Q: Which surface of the target, a DUF6318 domain-containing protein from an unclassified Aeromicrobium, does this minibinder cover?

Target: MPPQASEDSPEGAAAFVKHYVDVFNYAAATGDVDELSRLSSPDCEGCQKYASKFRAIYSGGDRIAEKLWTLSDSDLLISRHMRVTAVINVNKGHGQTQPYKFNFDLPNEAPFVVEQLTLEETS

Starting binder: MRRLKRRVLKSPNRAEHYRKILEIIREANEEAEEEGEDREYSLRIRPNKRGVPEIIEGEFPDELVDRFERLIEEYAREERERRRRERQ

This is the structural model for those sequences.
């Protein structure tokens, strides 16, 4: 993990989410979800669904050929919790990408872990 | 309530400056919770074009906005004085 992603600061939180996206893509490309799981709370339902999906795909003999997530932009919202709202371009296959907003809920201070991962509703 | 929008000057102490601003927000939220209010103040931090989270935004009571602006101006003054001493 890059040293900046462990800093107890807003800059550290932003760097952590960027690193999480890289680890997500590694898990998707390999089926190895160990580090993704380490950076995710056991209580993070959204995180665990992706980890389980990658395990199932690779244990079934399939694979994911394309880089899934590309981080485009992010904002921090800080109150009782630190929420990073990230615009992620999701690879849909066949040269198609679609932007989604994901909310990464983090503890207010380092060490960071994704406590919840949710898709922001667009209206 | 008034909108705050400011840039927190890059400095060796910026993390400490954010910590002080966030403590004020935490204290205001604790007071609101103790009074039974269904209000939660939040600070949005946005990146500049290089991805550095340095633009702060939020809506707060006028007193809090004034307090934040005074702190940010004080931090900027301290940084200008630090730079001047280093050039000697």
């Amino acid at each position: 993990m890059p040293p900046q992603a462990s800093e107890d600061s807003p800059e550290g939180a932003a760097a952590f989410v960027k690193h999480y996206v890289d680890v997500f893509n590694y898990a998707a490309a390999t089926g190895d979800v160990d580090e993704l799981s380490r950076l995710s709370s056991p209580d993070c339902e959204g995180c665990q669904k992706y980890a389980s999906k990658f395990r199932a795909i690779y244990s079934g003999g399939d694979r994911i050929a394309e880089k899934l997530w590309t981080l485009s932009d992010s904002d921090l919202l800080i109150s009782r919790h630190m929420r990073v709202t990230a615009v992620i371009n999701v690879n849909k296959g066949h040269g198609q990408t679609q932007p989604y907003k994901f909310n990464f809920d983090l503890p207010n201070e380092a060490p960071f872990v994704v406590e919840q991962l949710t898709l922001e509703e667009t209206s | 309530m008034r909108r705050l929008k400011r840039r927190v000057l890059k400095s060796p102490n910026r993390a400490e400056h954010y910590r002080k601003i966030l403590e004020i927000i935490r204290e205001a939220n604790e007071e609101a919770e103790e009074e039974g209010e269904d209000r939660e103040y939040s600070l949005r931090i946005r990146p500049n074009k290089r991805g550095v989270p340095e633009i702060i935004e939020g809506e707060f009571p006028d007193e809090l906005v004034d307090r934040f602006e005074r702190l940010i101006e004080e931090y900027a003054r301290e940084e200008r004085e630090r730079r001047r001493r280093e050039r000697q």

A: It covers the target's strand from Asp75 to Ile78, the following loop at Ser79 and Arg80, and a helix bearing Pro10 and Glu11. Binder Leu43 and Ile45 pair with that strand through backbone hydrogen bonds, and the binder's first helix lies alongside. All structures and affinity outcomes here are computed, and none has been measured.

Q: Each variant builds on the best design so far. What do S42M and R44M do?

A: They are expected to reduce affinity. Binder Ser42 and Arg44 both rest on target Leu77, and Arg44 forms a salt bridge with Asp75. With the methionines, no reliable binding mode emerges, so the cause stays open.

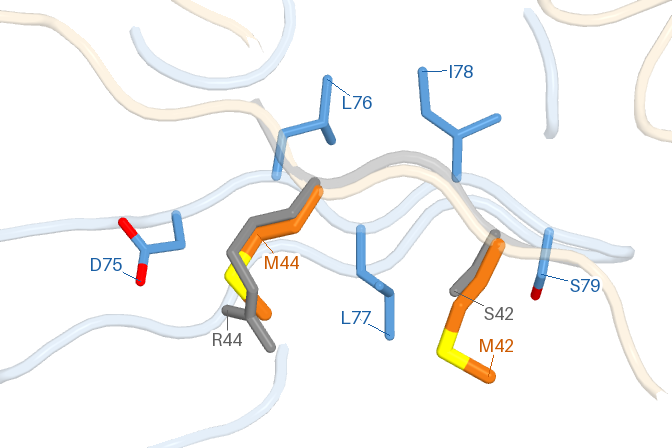
R44M and S42M beside target Asp75 to Ser79, with old side chains gray, new ones orange and target residues blue. Here and below, any dashes link polar atoms that lie close in one sampled model; the text follows the consensus of the predictions, so the two can differ.

Q: What about R14L with N29L?

A: Expected affinity falls. Leucine cannot replace binder Arg14's salt bridge with target Glu11, while Asn29 only grazes target Ser79 and Arg80. Losing the charge may matter, but the variant's placement is too uncertain to tell.

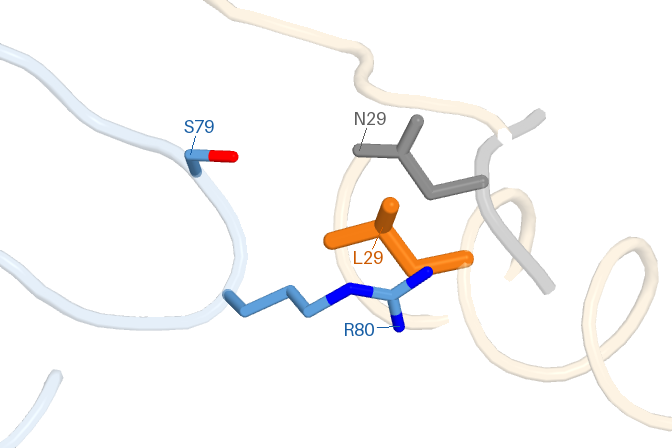
N29L beside target Ser79 and Arg80.

Q: And Y18W?

A: This edit is expected to enhance affinity, and it is kept. Binder Tyr18 touches target Pro10 and Glu11, whereas tryptophan spans Ser9, Pro10, Ile78 and Met82. The larger ring probably covers this mostly nonpolar patch more fully. Binder Ile25 also gains contact with target Ser79.

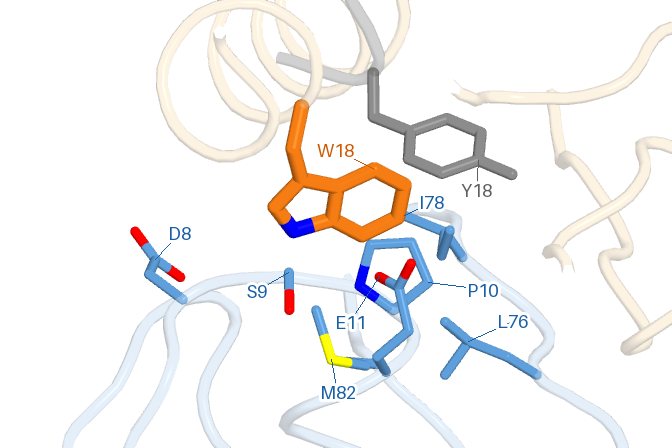
Y18W with target Pro10, Ile78, Met82 and their neighbors.

Q: How do N29Y and S42F fare?

A: The pair is expected to reduce affinity. Binder Tyr29 adds target Ser79 to its Arg80 contact, and Phe42 lies on Leu77 as serine does. However, binder Trp18 loses target Ile78, and Ile25 and Glu40 lose interactions with Ser79, suggesting that the added bulk unsettles the fit.

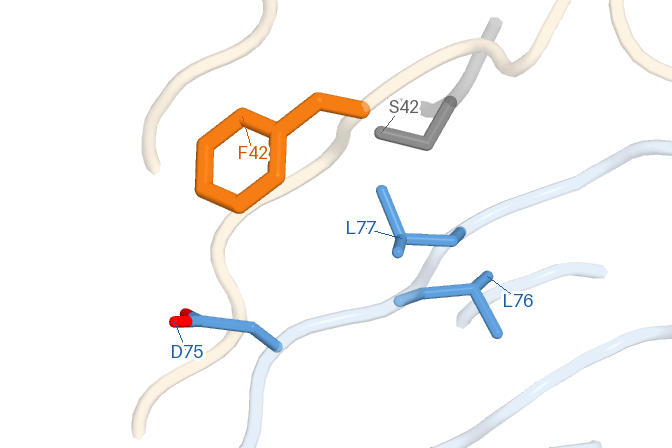
S42F near target Asp75, Leu76 and Leu77, with the old binder overlaid on the new pose.

Q: What happens with Y41L?

A: A large reduction in affinity is expected. Binder Tyr41 only brushes target Ile78 and Ser79, yet the leucine variant has no dependable docking arrangement. The contacts do not explain this, though the ring may support the binder's own fold.

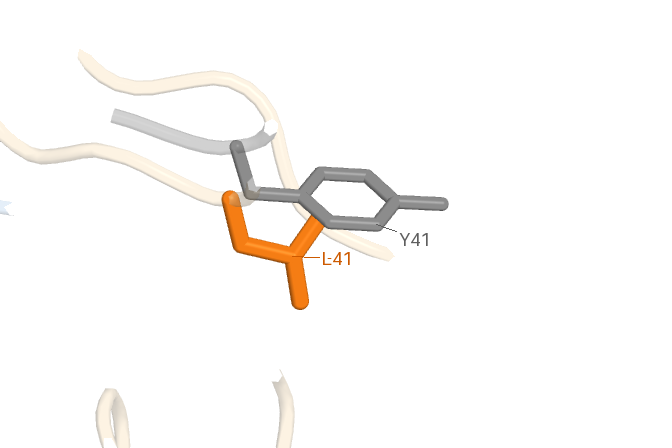
Y41L, with no target residue near enough to draw.

Q: And R26F together with R44V?

A: These are expected to enhance affinity, and both carry forward. Binder Arg26 has no lasting target contact, while phenylalanine settles against Ile78, Ser79 and Asn108. Val44 gives up arginine's salt bridge with target Asp75, and binder Ile45 gains contact with Leu76. The new aromatic packing is a plausible cause, though this variant cannot separate the edits.

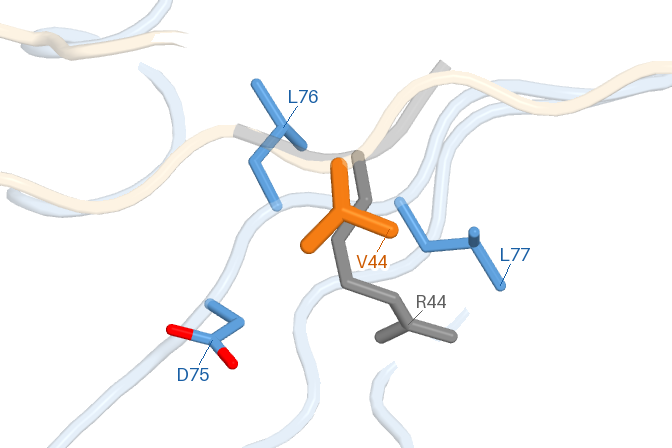
R44V beside target Asp75, Leu76 and Leu77.

Q: What comes of I25N and E40K?

A: They are expected to reduce affinity sharply. Binder Asn25 trades packing on target Ile78 and Ser79 for a hydrogen bond to the Ser79 backbone. Lys40 loses glutamate's hydrogen bonds to that loop and puts a positive charge against target Arg80. Either could be costly.

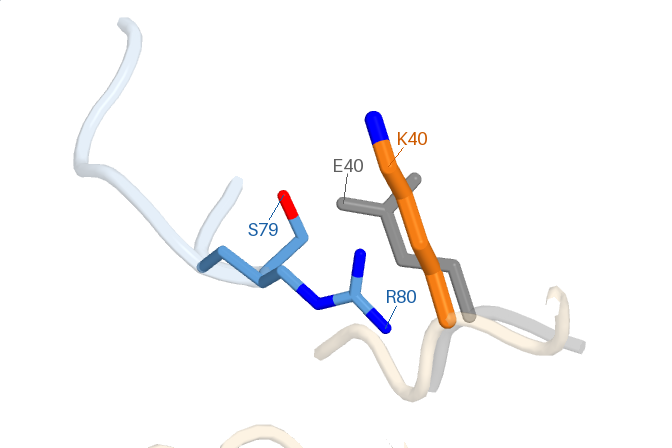
E40K beside target Ser79 and Arg80.

Q: What about R19K with F26R?

A: Expected affinity drops steeply. Binder Arg19 forms a salt bridge with target Asp8 and a hydrogen bond to the Asn108 backbone, and lysine keeps neither despite its matching charge. Arg26 also gives up all of phenylalanine's packing, so both sites lose contacts.

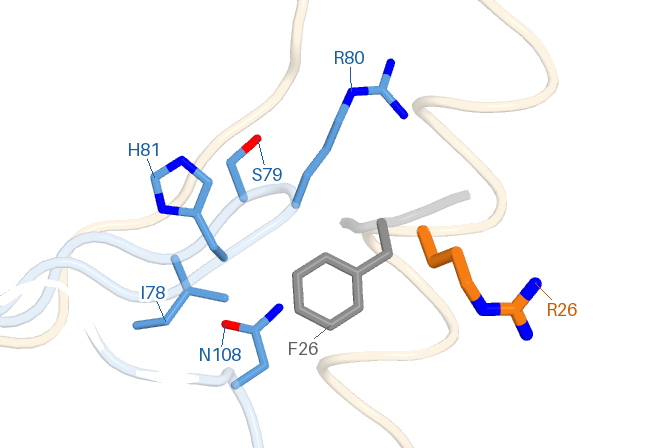
F26R with target Ile78 to His81 and Asn108.

Q: And W18F with P53L?

A: This variant is expected to reduce affinity greatly. Binder Phe18 still touches target Pro10, as tryptophan does, but Leu53 keeps only Glu11 of proline's two partners and loses Pro10. Binder Ile45 also loses target Pro10 and Leu76, so the nonpolar cluster seems to loosen.

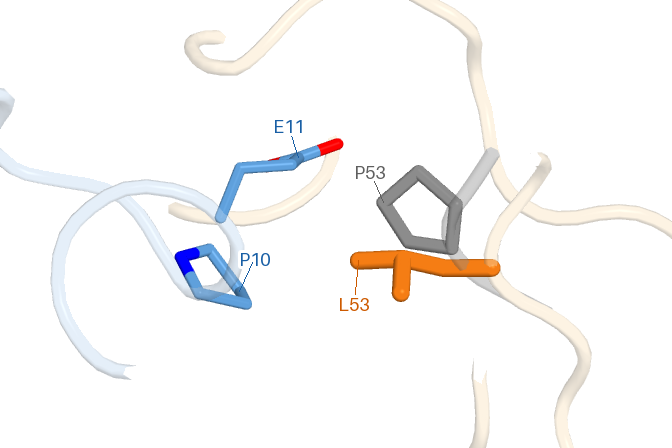
P53L beside target Pro10 and Glu11.

Q: What do P47G and G51A do?

A: A large loss of affinity is expected. Binder Pro47 and Gly51 have little target contact. Gly47 gains a backbone hydrogen bond to target Asp75, and Ala51 skims Gln4 and Glu11, but binder Ile25 loses Ile78 and Ser79, and Phe26 loses Asn108. Altered backbone preferences may shift the whole binder.

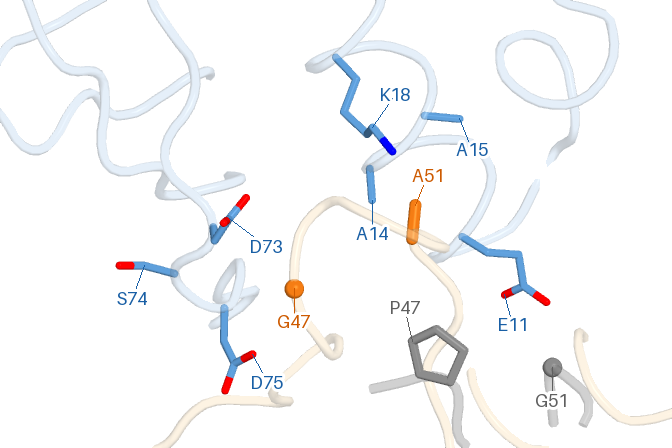
P47G and G51A near target Glu11 and Asp73 to Asp75, with the old binder overlaid on the new pose.

Q: How about L22F and F26L?

A: Together they are expected to reduce affinity. Binder Phe22 extends leucine's contact with target Ile78 to Pro10 and Met82. Leu26 touches target Arg80 and Asn108 but leaves Ile78 and Ser79, so losing that ring may outweigh the added packing.

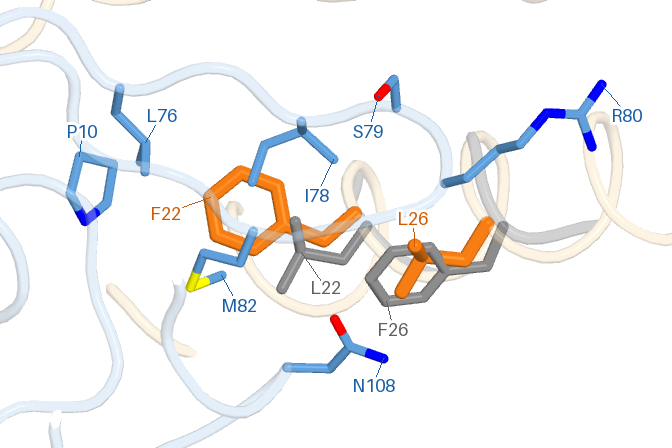
L22F and F26L with target Pro10, Ile78, Met82, Asn108 and their neighbors.

Q: And L43N with I45V?

A: Affinity is expected to fall substantially. Binder Leu43 and Ile45 pair with the backbone of target Ile78 and Leu76, and Ile45 also packs against Pro10, Leu76 and Ile78. The variant has no trustworthy pose, perhaps because a polar and a shorter side chain support this strand poorly.

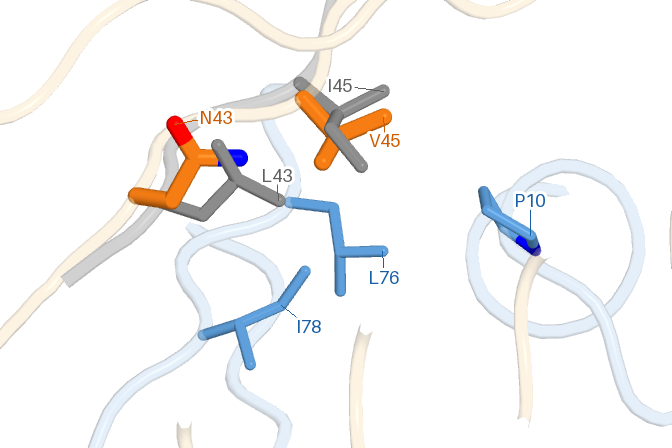
I45V and L43N with target Pro10, Leu76 and Ile78.

Q: What follows from W18Y and F26R?

A: They are expected to reduce affinity considerably. Binder Tyr18 reaches target Ser9 and Ile78 as well as Pro10, tryptophan's one partner in the best design so far. Arg26 merely grazes target Asn108, so the lost phenylalanine packing is a likely contributor, although both edits undo earlier ones.

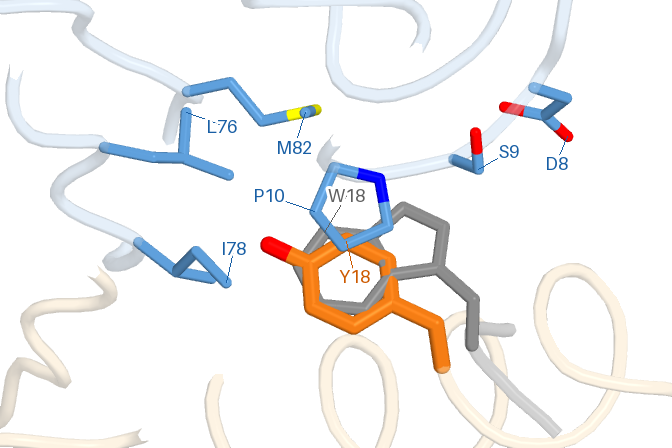
W18Y with target Ser9, Pro10, Ile78 and their neighbors.

Q: What about A15N and I25W?

A: Expected affinity is much lower. Binder Ala15 hardly meets target Asp8, while asparagine hydrogen bonds to Glu7 and touches Ser9. Trp25 keeps target Ile78 but loses Ser79, and binder Glu40 loses its bond to the Arg80 backbone. Tryptophan may be too bulky beside this loop.

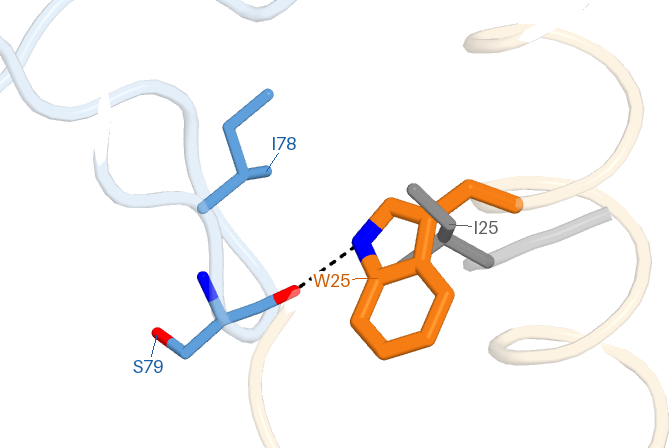
I25W beside target Ile78 and Ser79.

Q: And L22F with A32L?

A: This combination is expected to enhance affinity, and both edits stay. Binder Phe22 covers target Pro10 and Leu76 in addition to leucine's Ile78, and the retained Phe26 gains His81, although Glu40 loses its hydrogen bonds to the loop. Neither alanine nor leucine at binder position 32 holds a target contact. Neighboring rings at 22 and 26 probably suit this surface, but Leu32 could contribute indirectly.

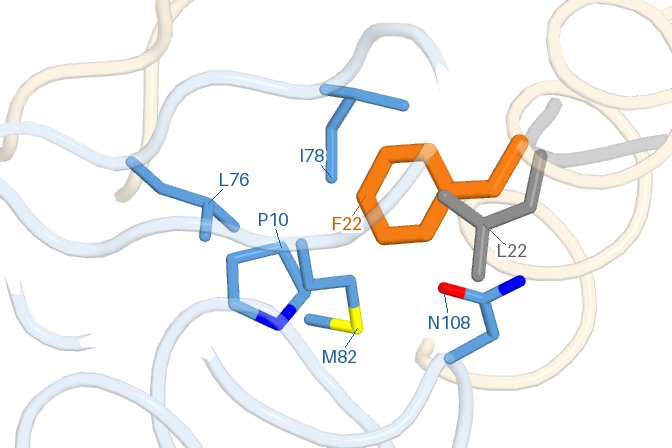
L22F with target Pro10, Leu76, Ile78, Met82 and Asn108.

Q: How do I25Y and F26N fare?

A: They are expected to reduce affinity heavily. Binder Tyr25 keeps isoleucine's partners and adds a hydrogen bond to the target's Ile78 backbone. Asn26, however, abandons phenylalanine's contacts with target Ile78 through His81 and Asn108, and binder Arg19 loses its salt bridge with Asp8. The added bond apparently cannot compensate.

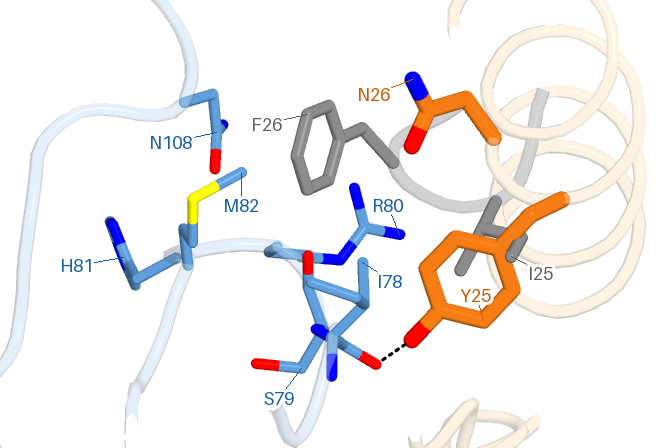
F26N and I25Y with target Ile78 to Met82 and Asn108.

Q: What about S11G and L71V?

A: These edits are expected to enhance affinity, and they are retained. Binder position 11 sits in a loop and position 71 in the second helix. Neither has a steady target contact before or after, so contacts leave the gain unexplained.

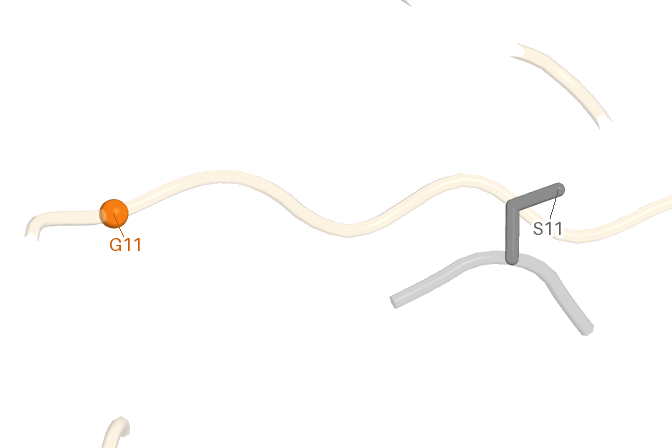
S11G with the old binder overlaid on the new pose and no target residue near enough to draw.

Q: And V44R?

A: Affinity is expected to stay about the same, so valine remains. Binder Val44 touches target Asp75, and arginine adds a salt bridge there and packing on Leu77. This exchange making so little difference suggests that R26F drives the earlier gain from R26F with R44V.

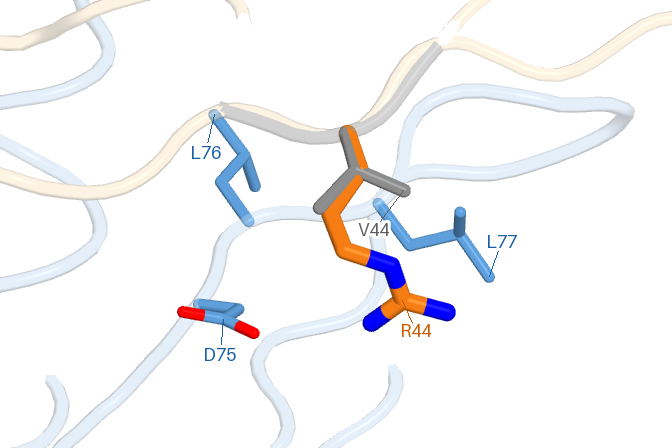
V44R beside target Asp75, Leu76 and Leu77.

Q: Which design is best overall?

A: The one carrying S11G, Y18W, L22F, R26F, A32L, R44V and L71V. It has a confidently modelled interface and is expected to enhance affinity greatly over the start.

Final binder: MRRLKRRVLKGPNRAEHWRKIFEIIFEANEELEEEGEDREYSLVIRPNKRGVPEIIEGEFPDELVDRFERVIEEYAREERERRRRERQ

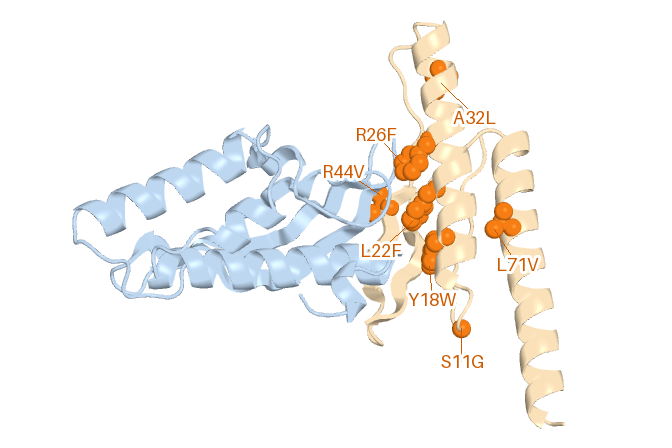
The final complex, with the target pale blue, the binder pale orange and side chains that differ from the start as orange spheres.

Q: What does this target want from a binder?

A: The predictions favor nonpolar packing around target Pro10, Leu76 and Ile78, next to the strand pairing made by binder Leu43 and Ile45. On the binder, they favor tryptophan at 18, phenylalanine at 22 and 26, isoleucine at 25 and proline at 53. Around that core, the favored design matches charges: binder Arg14 with target Glu11, Arg19 with Asp8, Arg46 with Asp75, and Glu33 and Glu40 with Arg80. Binder position 44 accepts valine or arginine.

The predictions disfavor replacing binder Tyr41 with leucine. Variants that remove Phe26, make position 25 polar or bulky, put lysine at 40, shrink Ile45 or alter Pro47 and Gly51 also fare poorly, though these edits come in pairs and their individual effects remain inferences.